# Editing a nanobody against a Bacillales DNA-binding protein

The target is a DNA-binding protein from Bacillales.

Target sequence: MANGTIIIPGMGDQTDADKISRALHDTWGIRSAEVALDRKEAVVAYDELAASMRDFQQAVLDLGFEIKTGDGESIESFHDWHLEDK

Starting nanobody, numbered sequentially rather than by an antibody scheme: QVQLVESGGSLVQPGGSLRLSCAASGRTDSIYAMGWFRQAPGKEREFVAAINRSGSYTNYADSAKGRFTLSRDNTKNTVYLQMNSLKPDDTAVYYCAAGPTGFLSPTAEDWAYWGQGTQVTVSS

Backbone model:
């Protein structure tokens, strides 16, 4: 079992936190996830034989959030294209 | 808080089939997995099957594989356990469980919410 932290600066409210929590808990290999709105981060525990941190990072990116890894590197999501259609 | 209500438990003959249902109500937005355990008299509660919130992953005990199918209705907070080729050894109270994580744990202690159970009896 392994764990890791995803930093999500754009997590603005509980609605965002709930979306992130659902996506993490629905990702194969998940064991637990704690999403902290006040710290703008998620801590995951997972089965490293089944998954890697990139799987959980991708789940958050797919929601449209930018993230930072635990070593400070930024990984940007695609721009929210639904806003571009307006 | 979350309420789980099982239904569908019955007396069936060996080789028969039965479908159990479990409906969740209350604060279901905090439920990330649902599953089934069973307990026969004098035995410990035993894992049967579990499914995650989206229904994309399942976990089956060895005793259930090939005979039982767990599914969920994406428009409801309801899971179904289709039990085929029933044997006397399947006789038990079947409990619905719901978990606060997406981990489909075979360990009863990892599940936060429990129903009151439905009796399944397979007569020899």
């Amino acid at each position: 079992m392994a764990n890791g932290t995803i930093i999500i600066p754009g997590m603005g409210d509980q609605t965002d936190a709930d979306k992130i929590s659902r996506a993490l808990h629905d990702t194969w290999g998940i064991r637990s996830a704690e999403v902290a709105l006040d710290r703008k981060e998620a801590v995951v525990a997972y089965d490293e034989l089944a998954a890697s941190m990139r799987d959980f990072q991708q789940a958050v990116l797919d929601l449209g959030f930018e993230i930072k890894t635990g070593d400070g590197e930024s990984i940007e999501s695609f721009h929210d294209w639904h806003l571009e259609d307006k | 808080q979350v309420q789980l209500v099982e239904s569908g438990g019955s007396l069936v003959q060996p080789g028969g089939s039965l479908r159990l249902s479990c409906a969740a109500s209350g604060r279901t937005d905090s439920i990330y997995a649902m599953g089934w355990f069973r307990q026969a008299p004098g035995k410990e509660r035993e894992f049967v099957a579990a499914i995650n919130r989206s229904g994309s992953y399942t976990n089956y005990a060895d005793s259930a594989k090939g005979r039982f199918t767990l599914s969920r209705d994406n428009t409801k907070n309801t899971v179904y356990l289709q039990m085929n080729s029933l044997k006397p050894d399947d006789t038990a109270v079947y409990y619905c469980a719901a978990g606060p994580t997406g981990f489909l744990s075979p360990t009863a202690e990892d599940w936060a919410y429990w129903g009151q159970g439905t009796q399944v009896t397979v007569s020899s």

Every structure and every effect on binding described here comes from computation, not from experiment.

## Step 1: Y57L

Problem: Does Y57L bring about stronger predicted binding than that of the starting design?

Solution: No, predicted binding weakens sharply. The binder's Tyr57, in CDR2, rests against Trp28 in a target loop, and with leucine the complex cannot be modelled reliably. A flat aromatic ring probably suits the tryptophan better than a shorter, branched chain. The starting design remains the current lead.

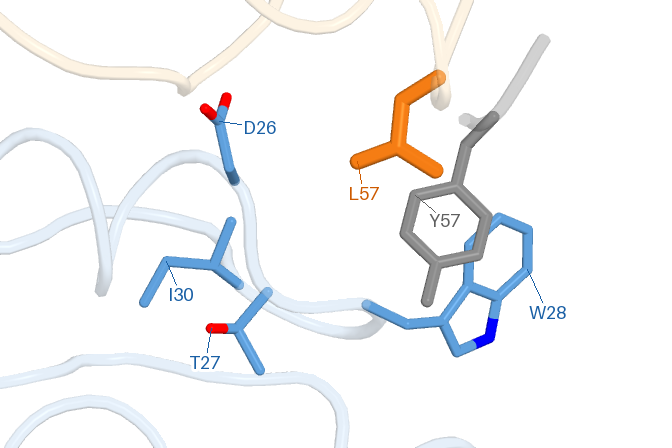
Y57L near target Asp26, Thr27, Trp28 and Ile30, with the old side chain gray, the new one orange and target residues blue. Dashes in these pictures mark polar contacts in a single prediction; the text follows the consensus of the predictions, so the two can differ.

## Step 2: R53W/P100L

Problem: Is the R53W/P100L variant predicted to hold onto the target as well as before?

Solution: Yes, and even better. In CDR2, Arg53 lies against the target's helical Arg22. Trp53 keeps that contact, adds packing with target Asp26 and hydrogen-bonds to it through the backbone. The backbones of binder Asp29 and Ile31 also gain hydrogen bonds to Arg22. In CDR3, Leu100 only grazes target His25, as proline did. Removing a positive charge beside Arg22 may help, though the two edits cannot be separated here. Both are carried forward.

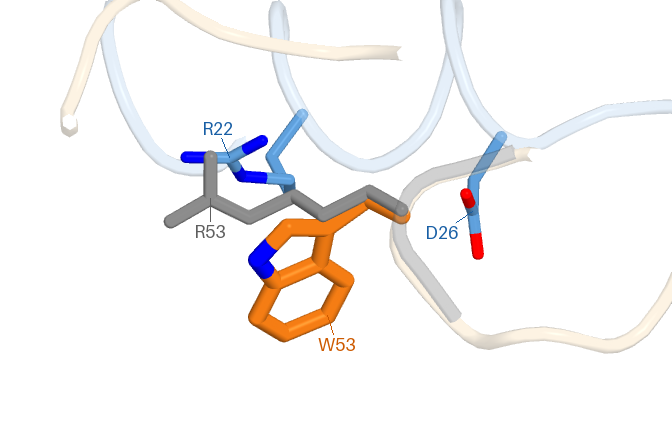
R53W beside target Arg22 and Asp26.

## Step 3: Y32H

Problem: Does Y32H leave the binder's predicted affinity unchanged?

Solution: No, predicted affinity actually increases. In CDR1, Tyr32 hydrogen-bonds to target Ser21 and sits against Ser21, Arg22 and His25 on the helix. His32 gives up Ser21, keeps the other packing and hydrogen-bonds to Arg22. The smaller ring seems to place its polar atoms well for that arginine. His32 joins the current lead.

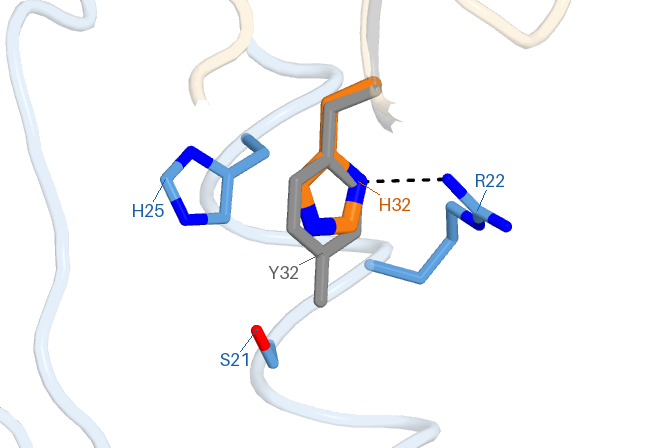
Y32H with target Ser21, Arg22 and His25.

## Step 4: W53R/F103Y

Problem: Does the W53R/F103Y variant hold on to the target more tightly?

Solution: Seemingly not; its predicted grip loosens greatly. In the current lead, Trp53 contacts target Arg22 and Asp26, while Phe103 in CDR3 leans on Arg31 in a target strand. The variant has no dependable placement. Returning an arginine to the side of Arg22 may be costly, but either edit could contribute. Neither is kept.

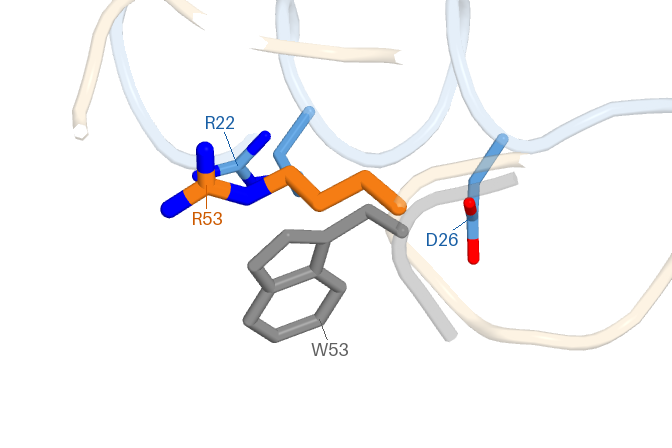
W53R near target Arg22 and Asp26, with the variant overlaid on the earlier design's pose.

## Step 5: W53Q/L100A

Problem: Does W53Q/L100A give stronger modelled binding than the current lead has?

Solution: No, modelled binding becomes much weaker. The edits remove the binder's large ring from target Arg22 and Asp26 and trim the leucine near target His25, leaving no convincing bound arrangement. Glutamine is neutral, so avoiding positive charge at position 53 may not be enough, although L100A clouds that inference. Both edits are dropped.

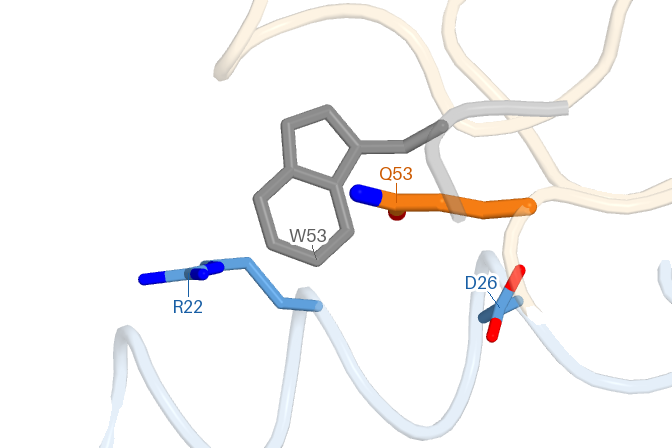
W53Q next to target Arg22 and Asp26.

## Step 6: H32Y/T101S

Problem: Does the H32Y/T101S variant still hold onto the target as well as before?

Solution: No, it is predicted to hold on less well. The binder's Tyr32 hydrogen-bonds to target Ser21 in place of Arg22. In CDR3, Ser101 loses threonine's packing against target His25 and gains a hydrogen bond to the backbone of target Arg31. The decline agrees with the preference for histidine in step 3, but serine's share is unknown. The current lead stands.

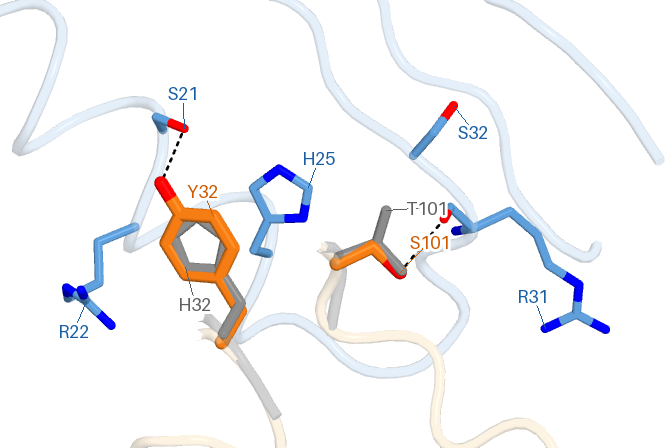
H32Y/T101S among target Ser21, Arg22, His25, Arg31 and Ser32.

## Step 7: S30D

Problem: Does S30D leave the binder's computed affinity intact?

Solution: No, computed affinity drops steeply. Ser30, in CDR1, has no consistent contact with the target, yet the aspartate variant cannot be placed with confidence. The contacts do not explain this result, and the variant is set aside.

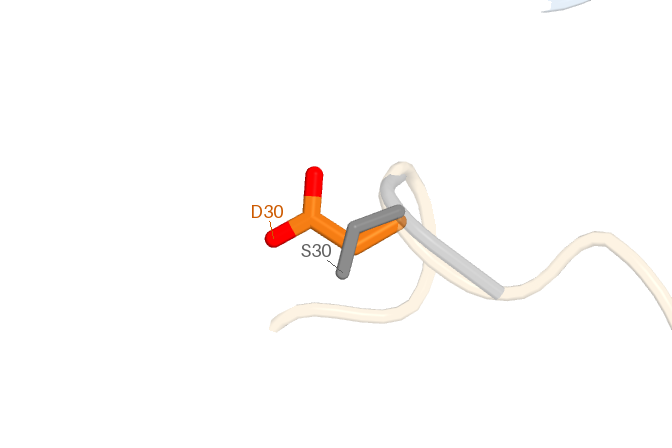
S30D overlaid on the earlier design's pose, with no target residue close enough to draw.

## Step 8: H32N/L100Y

Problem: Does the H32N/L100Y variant grip the target more tightly?

Solution: Seemingly not; its modelled grip is far looser. The binder's His32 hydrogen-bonds to target Arg22 and nestles against it and His25, which binder Leu100 only brushes. The variant yields no trustworthy complex. Asparagine may lack the ring's packing surface, or tyrosine may be too bulky at position 100. Neither edit is retained.

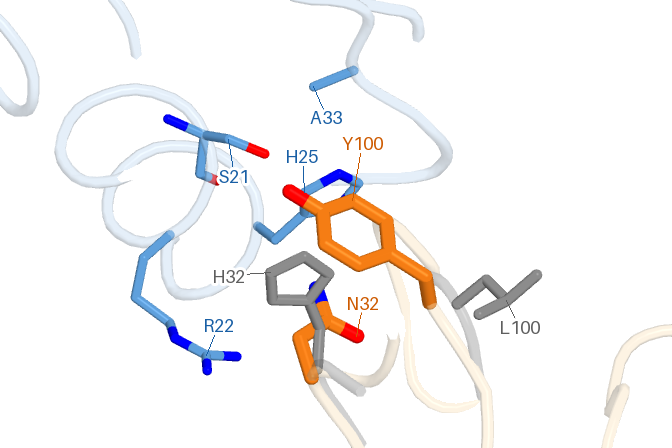
H32N/L100Y laid onto the earlier pose, near target Ser21, Arg22, His25 and Ala33.

## Step 9: S54Y/G102H

Problem: Does S54Y/G102H strengthen predicted binding relative to the current lead?

Solution: No, predicted binding weakens greatly. Ser54 in CDR2 hydrogen-bonds to target Asp26 through both side chain and backbone, and the backbone of Gly102 in CDR3 bonds to target His25. With rings at both positions, the binding mode becomes uncertain. Small residues probably permit these close approaches, though either edit could be responsible. Both are discarded.

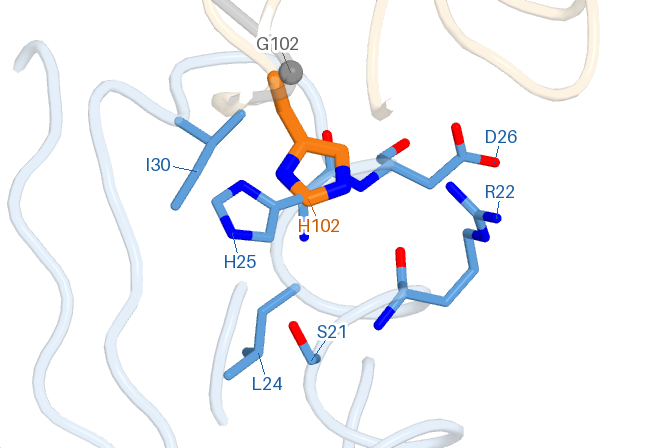
G102H laid onto the earlier pose, amid target Ser21, Arg22, Leu24, His25, Asp26 and Ile30.

## Step 10: G102F

Problem: Does the G102F variant hold onto the target as well as the current lead does?

Solution: No, it is expected to hold on far less well. Replacing the binder's Gly102 alone is enough to lose a reliable complex. Glycine presumably lets the backbone come near enough to bond with target His25, leaving little room for phenylalanine or for the histidine of step 9. Gly102 stays.

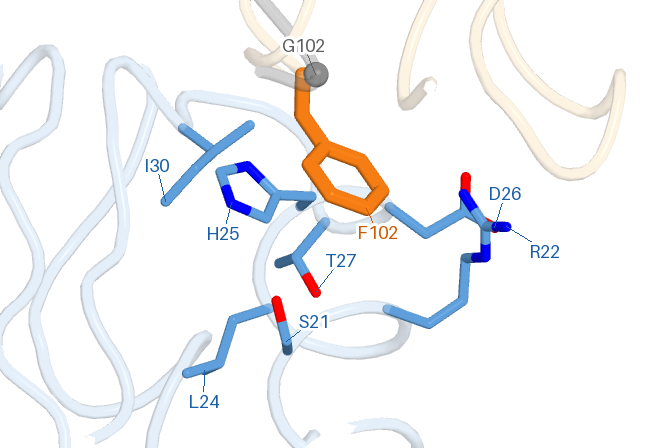
G102F overlaid on the earlier pose, with target Ser21, Arg22, Leu24, His25, Asp26, Thr27 and Ile30.

## Step 11: S30D/S56Q/F103Y

Problem: Does S30D/S56Q/F103Y leave predicted affinity where it was?

Solution: No, predicted affinity actually rises. The binder's Asp30, like serine, has no lasting target contact. Gln56 in CDR2 skims target Asp26 as Ser56 did, and Tyr103 keeps phenylalanine's packing against target Arg31. These unchanged contacts do not explain the gain, and no single edit can take the credit. Since S30D fares badly alone, its effect appears to depend on the accompanying residues. All three edits enter the current lead.

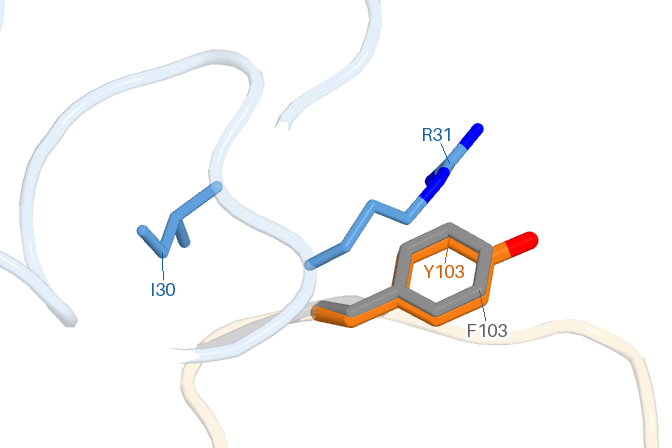
F103Y beside target Ile30 and Arg31.

## Step 12: T28Y/H32T

Problem: Does the T28Y/H32T variant cling more tightly to the target?

Solution: Apparently not; its computed grip slackens severely. Both CDR1 positions meet target Arg22 in the current lead, Thr28 only faintly and His32 through packing and a hydrogen bond. The variant finds no credible placement. Threonine may be too short to replace histidine, although the added tyrosine could also interfere. Neither is adopted.

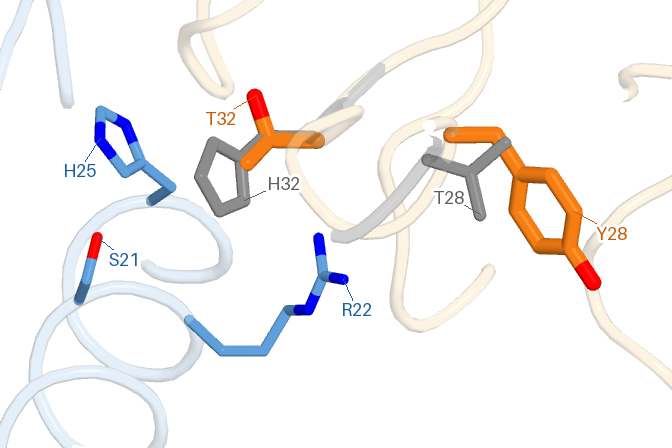
T28Y/H32T laid onto the earlier pose, near target Ser21, Arg22 and His25.

## Step 13: W53R

Problem: Does W53R alone bring about stronger computed binding?

Solution: No, computed binding is far weaker. The binder's Trp53 lies against target Arg22 and bonds to Asp26 through its backbone, whereas the arginine variant has no well-defined bound position. This single edit shows that tryptophan matters in the current lead. Its ring plausibly offers Arg22 a broad, electron-rich face, while arginine brings a like charge. Trp53 is kept.

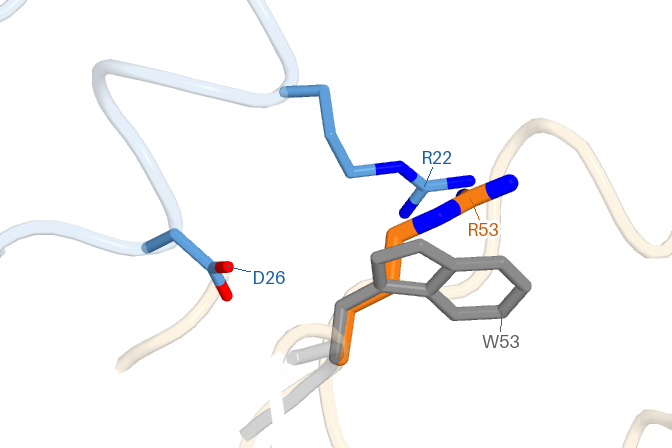
W53R superimposed on the earlier pose, beside target Arg22 and Asp26.

## Step 14: S54D/Y103F

Problem: Does the S54D/Y103F variant keep as good a hold on the target?

Solution: No, its predicted hold is much poorer. Binder Ser54 bonds to target Asp26 and Tyr103 rests on target Arg31, but the variant's contacts cannot be assigned reliably. Phenylalanine serves at position 103 in earlier leads, so repulsion between the new Asp54 and target Asp26 is the likelier, though unproven, cause. The current lead is unchanged.

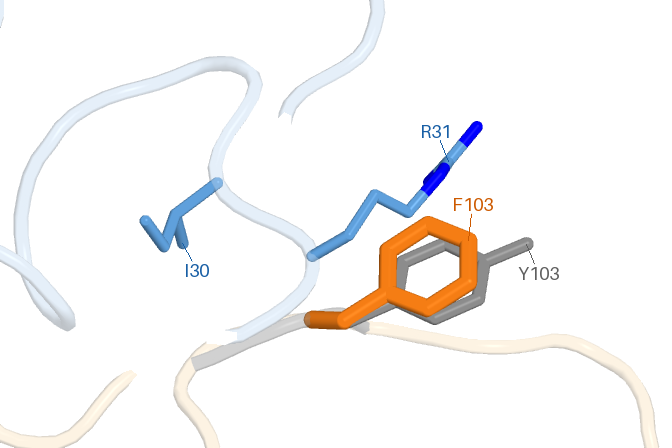
Y103F overlaid on the earlier pose, near target Ile30 and Arg31.

## Step 15: T101I

Problem: Does T101I preserve the binder's modelled affinity?

Solution: No, modelled affinity drops. In the current lead, Thr101 touches target His25 and Ser32 and hydrogen-bonds to the backbone of target Arg31. Isoleucine retains the packing but has no hydroxyl and loses the bond, which probably accounts for the decline. Thr101 remains.

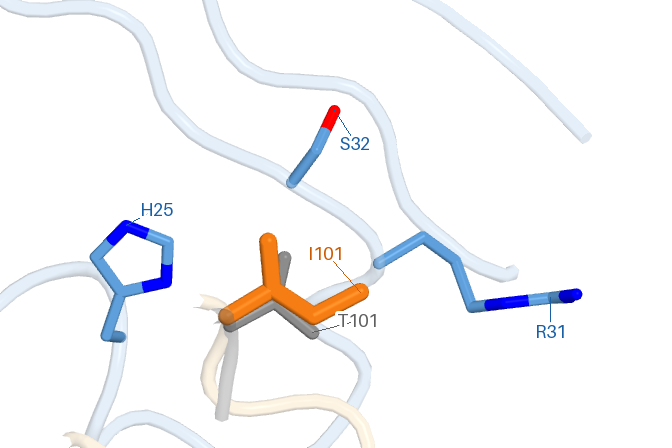
T101I with target His25, Arg31 and Ser32.

## Step 16: Y103R

Problem: Does the Y103R variant hold the target more firmly?

Solution: Seemingly not; its predicted grip loosens drastically. The binder's Tyr103 lies along target Arg31, and with arginine there no dependable complex emerges. Phenylalanine and tyrosine both make this contact, suggesting that Arg31 suits an aromatic neighbor better than another positive charge. The edit is dropped.

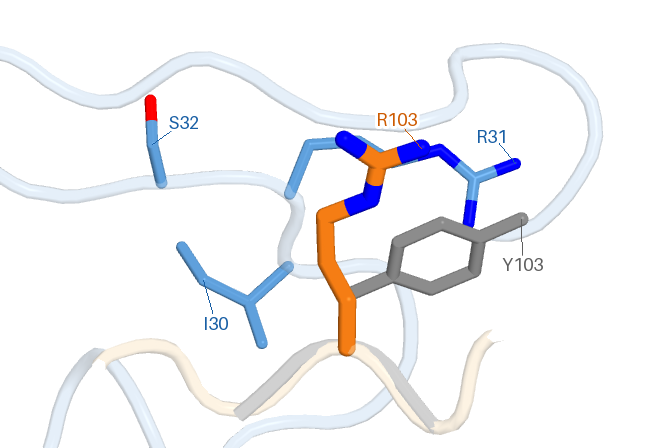
Y103R laid onto the earlier pose, beside target Ile30, Arg31 and Ser32.

## Step 17: Y57F/L100P/Y103A

Problem: Does Y57F/L100P/Y103A produce stronger predicted binding than that of the current lead?

Solution: No, predicted binding falls a long way. The binder loses a hydroxyl from the ring facing target Trp28, regains a rigid proline near target His25 and gives up the ring against target Arg31. Its placement becomes uncertain. Lost packing at position 103 is a plausible cause, but the effects cannot be separated. None of the edits is kept.

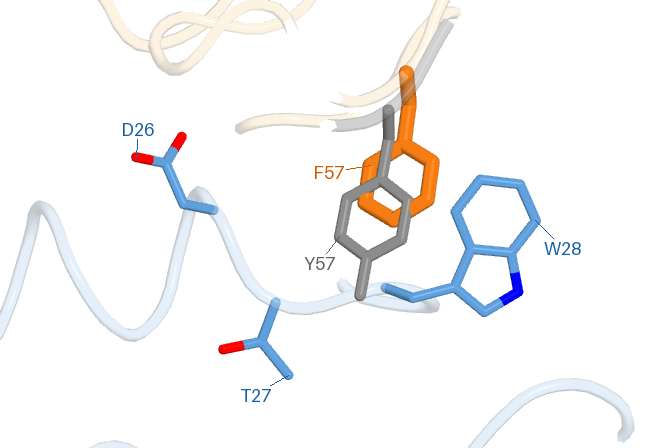
Y57F near target Asp26, Thr27 and Trp28.

## Step 18: H32Y/W53R/Q56S

Problem: Does the H32Y/W53R/Q56S variant still hold onto the target equally well?

Solution: No, it is predicted to hold on much less well. These reversions remove the binder's His32 and Trp53, both partners of target Arg22, and shorten the residue that brushes target Asp26. No reliable complex results. Steps 3 and 13 suggest that the first two edits are costly, while the role of Q56S is unresolved. The current lead stands.

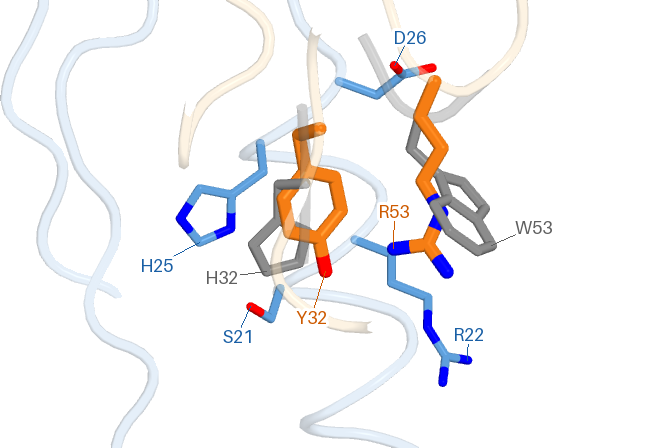
H32Y/W53R with target Ser21, Arg22, His25 and Asp26.

## The final design: S30D/Y32H/R53W/S56Q/P100L/F103Y

The best design overall comes from step 11 and includes the edits of steps 2 and 3. It is predicted to bind far better than the starting nanobody, and its interface is modelled with confidence.

Final sequence: QVQLVESGGSLVQPGGSLRLSCAASGRTDDIHAMGWFRQAPGKEREFVAAINWSGQYTNYADSAKGRFTLSRDNTKNTVYLQMNSLKPDDTAVYYCAAGLTGYLSPTAEDWAYWGQGTQVTVSS

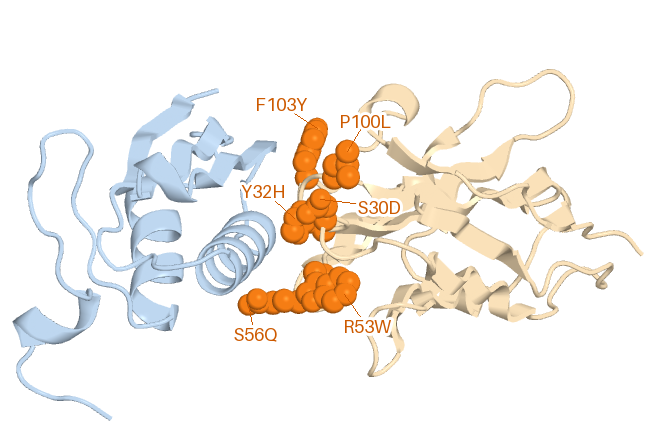
The whole final complex, with the target pale blue, the binder pale orange and side chains that differ from the start as orange spheres.

## What this target wants from a binder

The predictions favor a binder that surrounds the target's helical Arg22, His25 and Asp26. Arg22 is met by the binder's His32 and Trp53 rings and by the backbones of its Asp29 and Ile31. Asp26 takes hydrogen bonds from the binder's small, neutral Asn52 and Ser54 and from the Trp53 backbone. His25 sits against binder His32 and Thr101 and bonds to the Gly102 backbone.

Beyond the helix, they favor tyrosine at binder position 57 against target Trp28, an aromatic ring at 103 against target Arg31, and threonine at 101, whose hydroxyl reaches the Arg31 backbone.

Single edits argue against arginine at binder positions 53 and 103, leucine at 57, isoleucine at 101 and a bulky ring at 102. Combined edits suggest, less firmly, avoiding acidic or large residues at 54 and short, ringless ones at 32. Binder Asp30, Gln56 and Leu100 make little or no target contact, and the predictions support them only in the combinations tried.